Designing a minibinder for a bacterial cupin type-2 domain-containing protein

The target is a bacterial cupin type-2 domain-containing protein, with this sequence: MEIIKMDQLKGTERWEGITVKKILKNEDTQVMNLVLQPGDKVPEHSVPVNVFFYIVEGKGTLRIGDEKKVVEAKDIIPCTPNTKMSLQADQGEKFVVLNIKTPSL

The starting binder has this sequence: SAEDREIRRMAREALREVTDPRLIEFALDVARDYRRAGEARPFVNYLALADEEDTRDYARAMRRLLDRAAIAAGRPPRSLR

Here is the predicted structure of the unmutated complex.
């Protein structure tokens, strides 16, 4: 049984302070961990597969298409293929999410 | 439409090694927006969230497509970051 500990992964920095960690990737599933510092933003993007986010820690705002919602730990937010999305951490704490793509890209 | 035929023709050549139909359709959508308005930001941001090793060939193919789309729209070709 493999156990992947997100806090022990180093990751890669994007957009001056956002850490992107590869958690796992196989044909069916790709999981990324995104760690945003207070106020950081993952800018608008889209992908041609189904996505959902799981909020691990903190609070932030997700924009999915034309909808914008505040989300918090334990929330799950689906996003259909080719729908534009962005994420912004609240000012007060880190915002830590999983991004899950099915199938993998 | 004539525009769709032109973009598909450019894509056939530029994306010759790309076999995943989802990635082909994504590239066509990006190329339409880029030809019309010069905007490829969703694609640039997609690459920033992806593993570079996993996307290197697709990124090269897309760059070829976007260069051709820029020329077709009367704009200078540029690689975007």
């Amino acid at each position: 049984m493999e156990i992947i500990k997100m806090d022990q992964l180093k990751g890669t920095e994007r957009w001056e302070g956002i850490t992107v960690k590869k958690i796992l990737k196989n044909e069916d599933t790709q999981v990324m961990n995104l760690v945003l510092q207070p106020g950081d933003k993952v800018p608008e993007h889209s992908v041609p597969v189904n996505v959902f986010f799981y909020i691990v820690e903190g609070k932030g705002t997700l924009r999915i298409g034309d909808e914008k919602k505040v989300v918090e730990a334990k929330d799950i937010i689906p996003c259909t293929p080719n729908t534009k999305m962005s994420l912004q951490a609240d000012q007060g704490e880190k915002f830590v999410v999983l991004n899950i793509k099915t199938p993998s890209l | 439409s004539a525009e769709d035929r032109e973009i598909r023709r450019m894509a056939r050549e530029a994306l010759r090694e790309v076999t995943d139909p989802r990635l082909i359709e994504f590239a066509l959508d990006v190329a339409r927006d880029y030809r019309r308005a010069g905007e490829a930001r969703p694609f640039v941001n997609y690459l920033a969230l992806a593993d570079e090793e996993d996307t290197r060939d697709y990124a090269r193919a897309m760059r070829r497509l976007l260069d051709r789309a820029a020329i077709a729209a009367g704009r200078p070709p540029r690689s975007l970051r």

Every structure and binding outcome here is a computed prediction, and none has been checked by experiment.

1. Each candidate is made from the best design so far, the template, which at first is the starting binder. L65Q changes a leucine in the binder's fourth helix that has no steady target contact. How would you describe its impact on predicted binding? Negative, most likely. The candidate finds no reliable placement on the target, which the contacts do not explain, and the template stays.

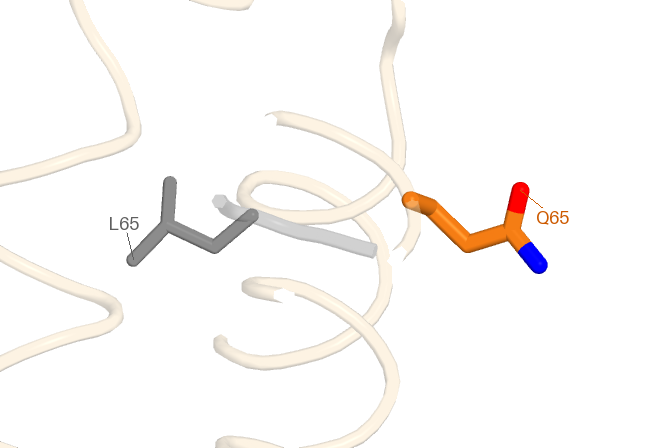
L65Q overlaid on the template, with no target residue near enough to draw; close-ups show old side chains gray, new ones orange and target residues blue. Throughout, dashed lines are the polar contacts of just the one model drawn; the text follows the consensus of the predictions, so the two can differ.

2. Assume we introduce R22L in the binder's second helix, where the arginine rests against target V49. Is binding predicted to drop? Yes, and the model can no longer settle on a bound arrangement. Leucine may lack arginine's reach, or its tolerance of water. We keep R22.

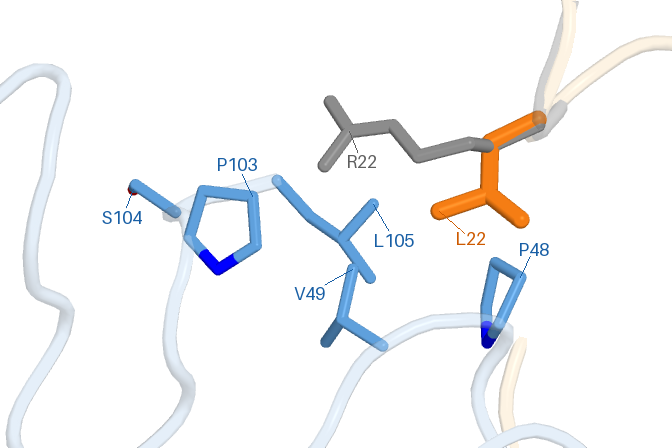
R22L overlaid near target P48, V49 and L105.

3. Now take F26I with A50S. F26, in the second helix, lies against target S46 and P48, while the binder's loop residue A50 grazes target R14. How does this candidate stack up against the template on predicted binding? Behind it, with its position uncertain. Branched isoleucine may suit the helix poorly, but the serine could also be responsible. Neither is kept.

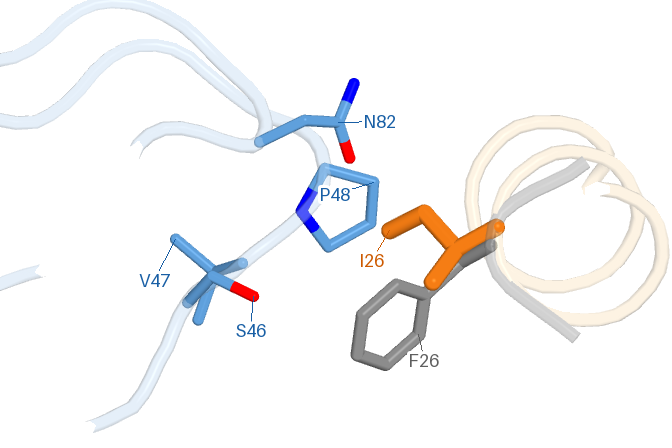
F26I overlaid near target S46, V47 and P48.

4. F26E replaces that same ring, beside target S46 and P48, with an acid. True or false: predicted binding changes very little. False; it deteriorates, and no convincing complex emerges. A charge is plausibly unwelcome at this largely nonpolar spot. The template stands.

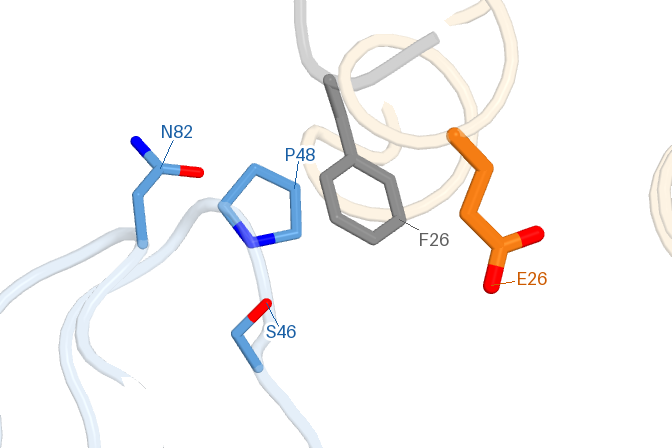
F26E overlaid near target S46, P48 and N82.

5. Consider L23R with N45E. L23, in the second helix, brushes target P48 and L105. N45, in the third, nestles against target W15, P43, E44 and H45 and hydrogen-bonds to the E44 backbone. Could you say whether the pair is favorable? No, it is predicted to be unfavorable, and the docking is unresolved. Glutamate cannot donate a side-chain hydrogen bond as asparagine can, and E44 may repel it, though L23R could share the blame. Both are dropped.

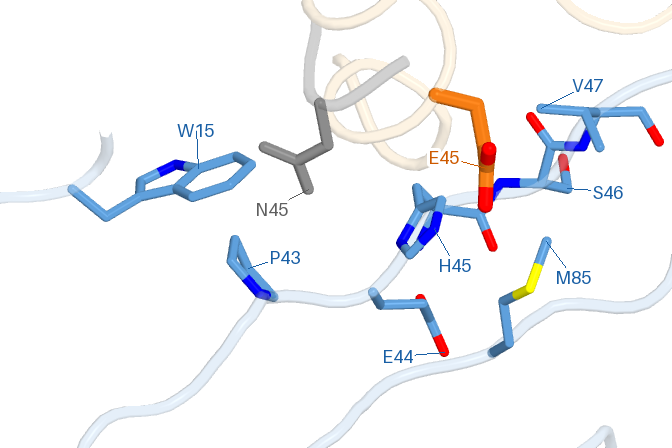
N45E overlaid near target W15, P43, E44 and H45.

6. L23N changes the same leucine at the edge of target P48 and L105, and D54N changes a fourth-helix aspartate that forms a salt bridge with target K25. What's the verdict? Unfavorable, with weaker predicted binding and no dependable pose. Losing the charge opposite K25 is a reasonable suspect, but so is making position 23 polar. We keep neither.

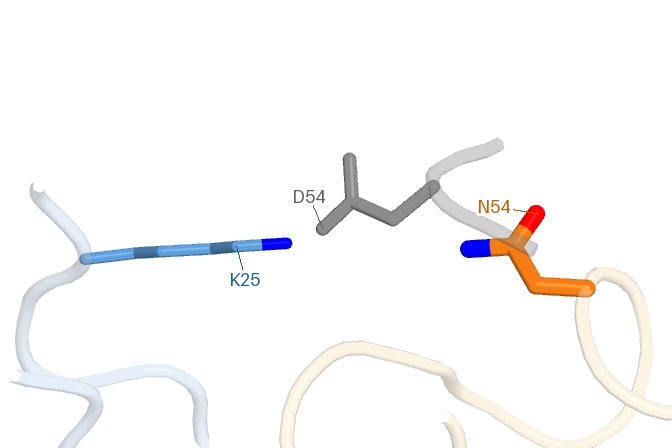
D54N overlaid near target K25.

7. A48G acts on a third-helix alanine that touches target W15 and makes a backbone hydrogen bond to target R14. How would you describe its impact on predicted binding? Negative, most likely, with the binder's placement in doubt. Glycine removes the methyl group that meets the tryptophan and may also loosen the helix. A48 stays.

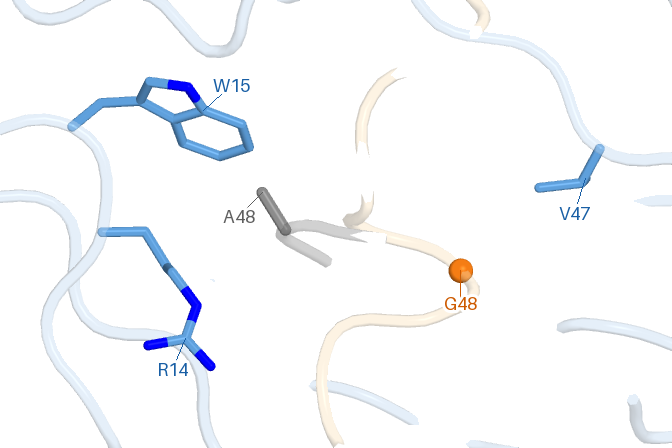
A48G overlaid near target R14, W15 and V47.

8. Assume we introduce F26L, again replacing the ring that lies on target S46 and P48. Is binding predicted to drop? No, it is predicted to rise, and this becomes the template. L26 itself makes no steady target contact, but the binder shifts. Its Y46 now meets target H45, and its E53 and D54 form salt bridges with target K22. Meanwhile binder R22 leaves target V49, and binder N45 loses its packing on target W15 and H45. The benefit seems indirect: leucine, uncharged and more comfortable in a helix than isoleucine, may permit a better seating than the ring does.

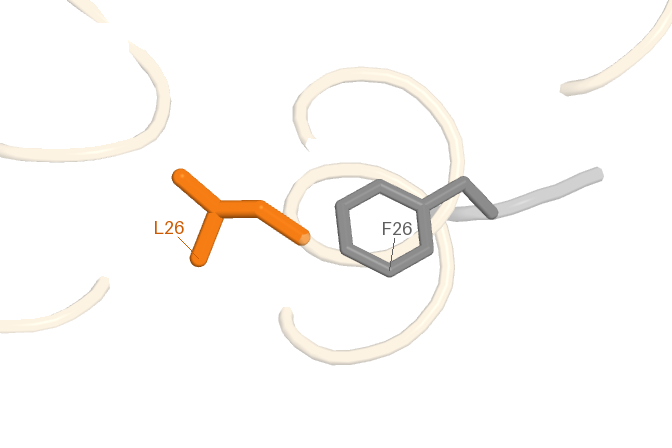
F26L with the earlier binder overlaid, and no target residue near enough to draw.

9. Next come A50G and Y58F. A50 only skims target R14. In this template, Y58 of the fourth helix lies against target V47 and L105 and hydrogen-bonds to the backbone of target S46. How does the candidate stack up on predicted binding? Far behind, without a trustworthy pose. Phenylalanine lacks the hydroxyl for that bond, although a more flexible loop at G50 could matter too. Both are discarded.

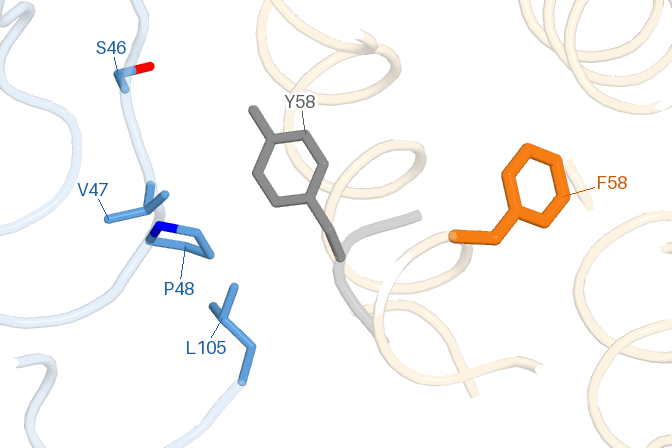
Y58F overlaid near target S46, V47, P48 and L105.

10. A48F puts an aromatic ring where the binder's alanine touches target W15. True or false: predicted binding changes very little. False; it deteriorates sharply, and the model cannot place the binder with confidence. Since glycine also fares worse, the likely reading is a snug fit with room for a methyl group and little more. We retain alanine.

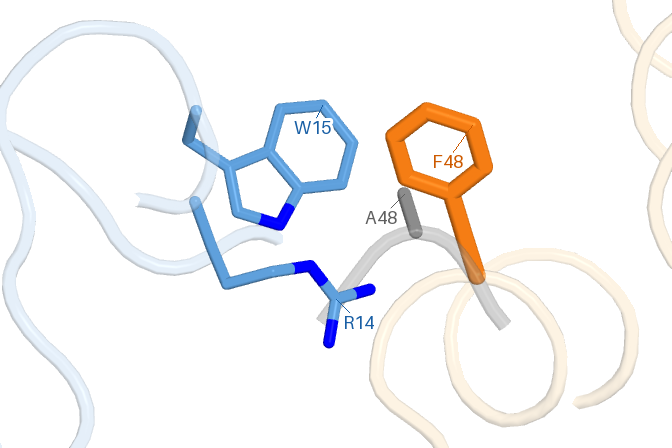
A48F near target R14 and W15.

11. A48R changes that same alanine on target W15, and D57S changes a fourth-helix aspartate that pairs with target K25 and leans on target L105. Could you say whether this is favorable? No, it is predicted to be very unfavorable, with no settled binding mode. Arginine may crowd the tryptophan, and serine gives up the salt bridge. We cannot separate the two effects, and neither mutation stays.

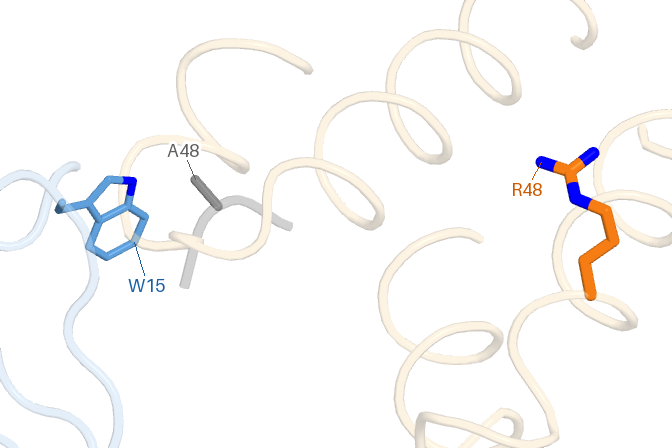
A48R overlaid near target W15.

12. Take L49K with Y58Q. L49, in the third helix, lightly touches target R14, W15 and V20, while Y58 bonds to the target's S46 backbone and covers its V47 and L105. What's the verdict? Unfavorable, with much weaker predicted binding and an uncertain pose. Lysine brings positive charge near R14, and glutamine removes the aromatic surface, so either could be costly. The template is unchanged.

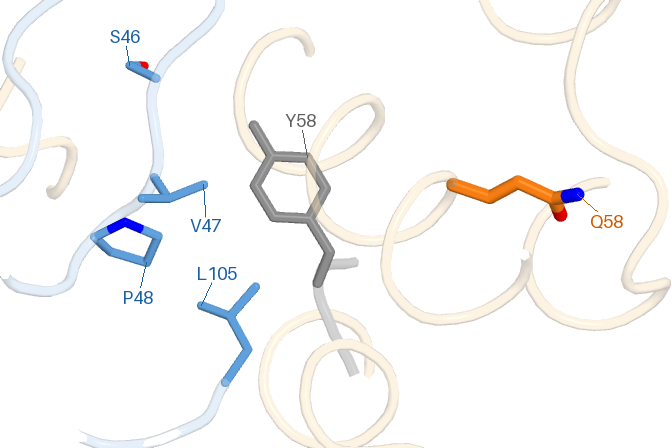
Y58Q overlaid near target S46, V47, P48 and L105.

13. Now combine P42A with L65Q. P42, in the third helix, sits against target H45, and L65 in this template just reaches target P48 and N82. How would you describe the impact on predicted binding? Strongly positive, and both mutations enter the template. A42 keeps the H45 contact, and Q65 hydrogen-bonds to N82. Alanine may make a more regular helix, while the shift after F26L may have brought position 65 within bonding range. Recall that L65Q alone loses in the starting binder. Its effect may depend on context, or P42A may supply the gain.

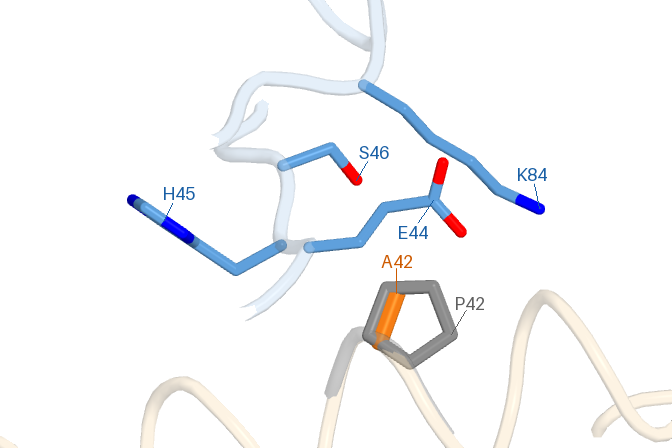
P42A near target E44, H45, S46 and K84.

14. Assume we introduce E39Q and D57E. E39, in the third helix, grazes target K84, while D57 forms its salt bridge with target K25 and contacts target L105. Is binding predicted to drop? Yes, steeply, and no firm pose remains. Glutamate preserves the charge at 57 but may be too long, and glutamine at 39 removes a charge near a lysine. We adopt neither.

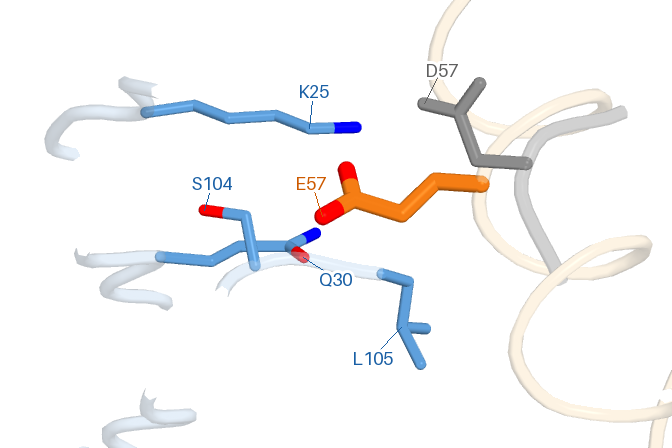
D57E overlaid near target K25, Q30 and L105.

15. A37E changes a third-helix alanine with no lasting target contact, and L49F changes a leucine that now rests on target W15 and V42. How does this candidate stack up on predicted binding? Far behind the template, with its docking unclear. Phenylalanine may be too bulky beside W15, though the added acid could instead disturb the binder itself. Both are set aside.

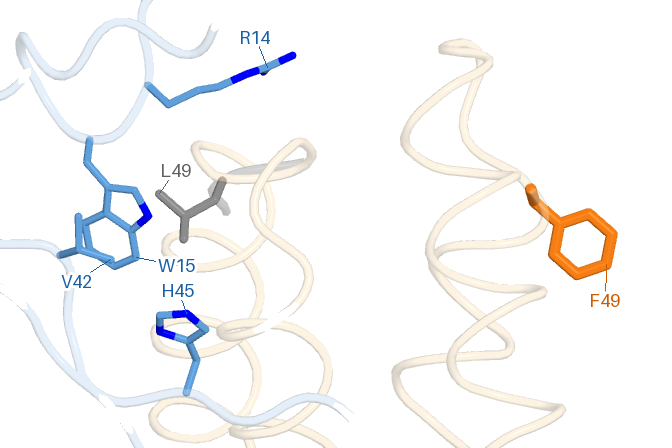
L49F overlaid near target R14, W15, V42 and H45.

16. E17Q alters a binder loop glutamate that forms a salt bridge with target R14, and G38A alters a third-helix glycine that brushes target K84. True or false: predicted binding changes very little. False; it deteriorates greatly, and the complex is poorly defined. Neutralizing the partner of R14 is a plausible cause, but the extra methyl at 38 might also crowd its surroundings. The template holds.

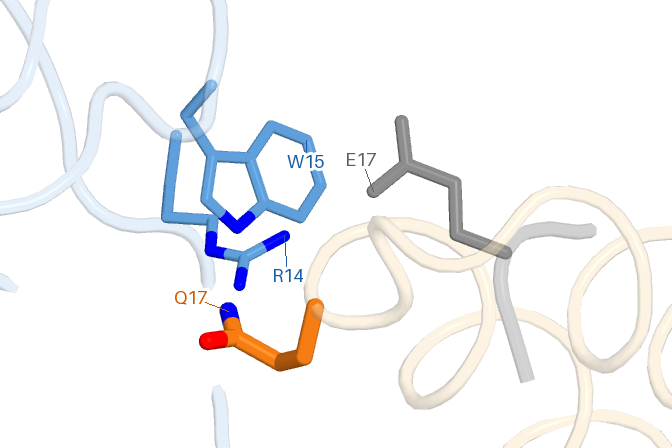
E17Q overlaid near target R14 and W15.

17. Consider A31L with A50L. A31, in the second helix, has no steady target contact, and A50 skims target R14. Could you say whether the pair is favorable? Yes, it is predicted to be, and both are carried forward. L31 still makes no steady target contact, L50 lightly touches target R14 and M32, and binder Y46 gains a hydrogen bond to target K101. The leucines may firm up the binder or adjust its seating, but neither is tested alone.

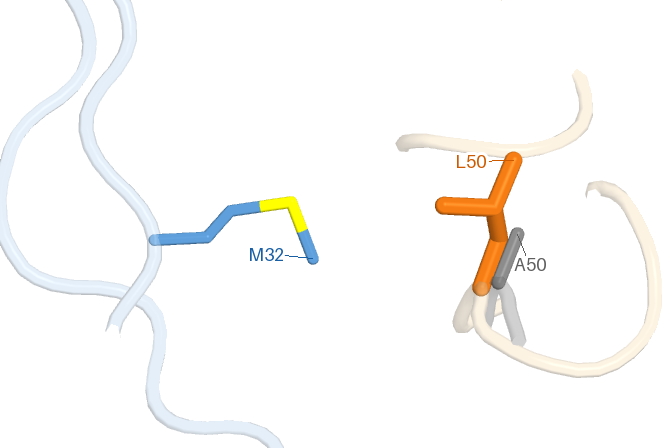
A50L near target M32.

The best design overall is candidate 17, which carries F26L, A31L, P42A, A50L and L65Q. Its interface is modelled with confidence, and its predicted binding is far better than the starting binder's.

Its sequence is: SAEDREIRRMAREALREVTDPRLIELALDVLRDYRRAGEARAFVNYLALLDEEDTRDYARAMRRQLDRAAIAAGRPPRSLR

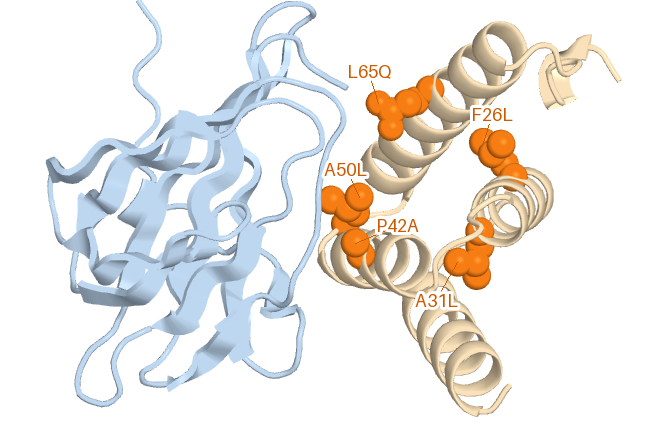
The final complex, with the target pale blue, the binder pale orange and side chains that differ from the start as orange spheres.

So what does this target want? The predictions favor a close, mostly nonpolar fit around its W15, supplied by binder A48 and L49. Alanine at 48 has the most direct support, since both glycine and phenylalanine lose as single mutations. Nearby, the small neutral amide of binder N45 lies against target W15 and P43 and bonds to the E44 backbone, while binder A42 meets target H45.

They also favor tyrosines that both pack and hydrogen-bond. Binder Y46 covers target H45 and V47 and bonds to K101, and binder Y58 covers target V47 and L105 and bonds to the S46 backbone. Further along, binder M62 offers a nonpolar surface to target P48, and binder Q65 an amide to target N82.

Opposite the target's basic residues, the predictions favor acids: binder E17 for R14, D51, E53 and D54 for K22, and D54 and D57 for K25. Leucine is favored at binder position 26, even without a steady contact.

The changes to avoid are charge at 26, bulk or glycine at 48, and replacing N45, L49, Y58 or the acids at 17, 54 and 57. That last group is less certain, because each of those replacements comes paired with another mutation.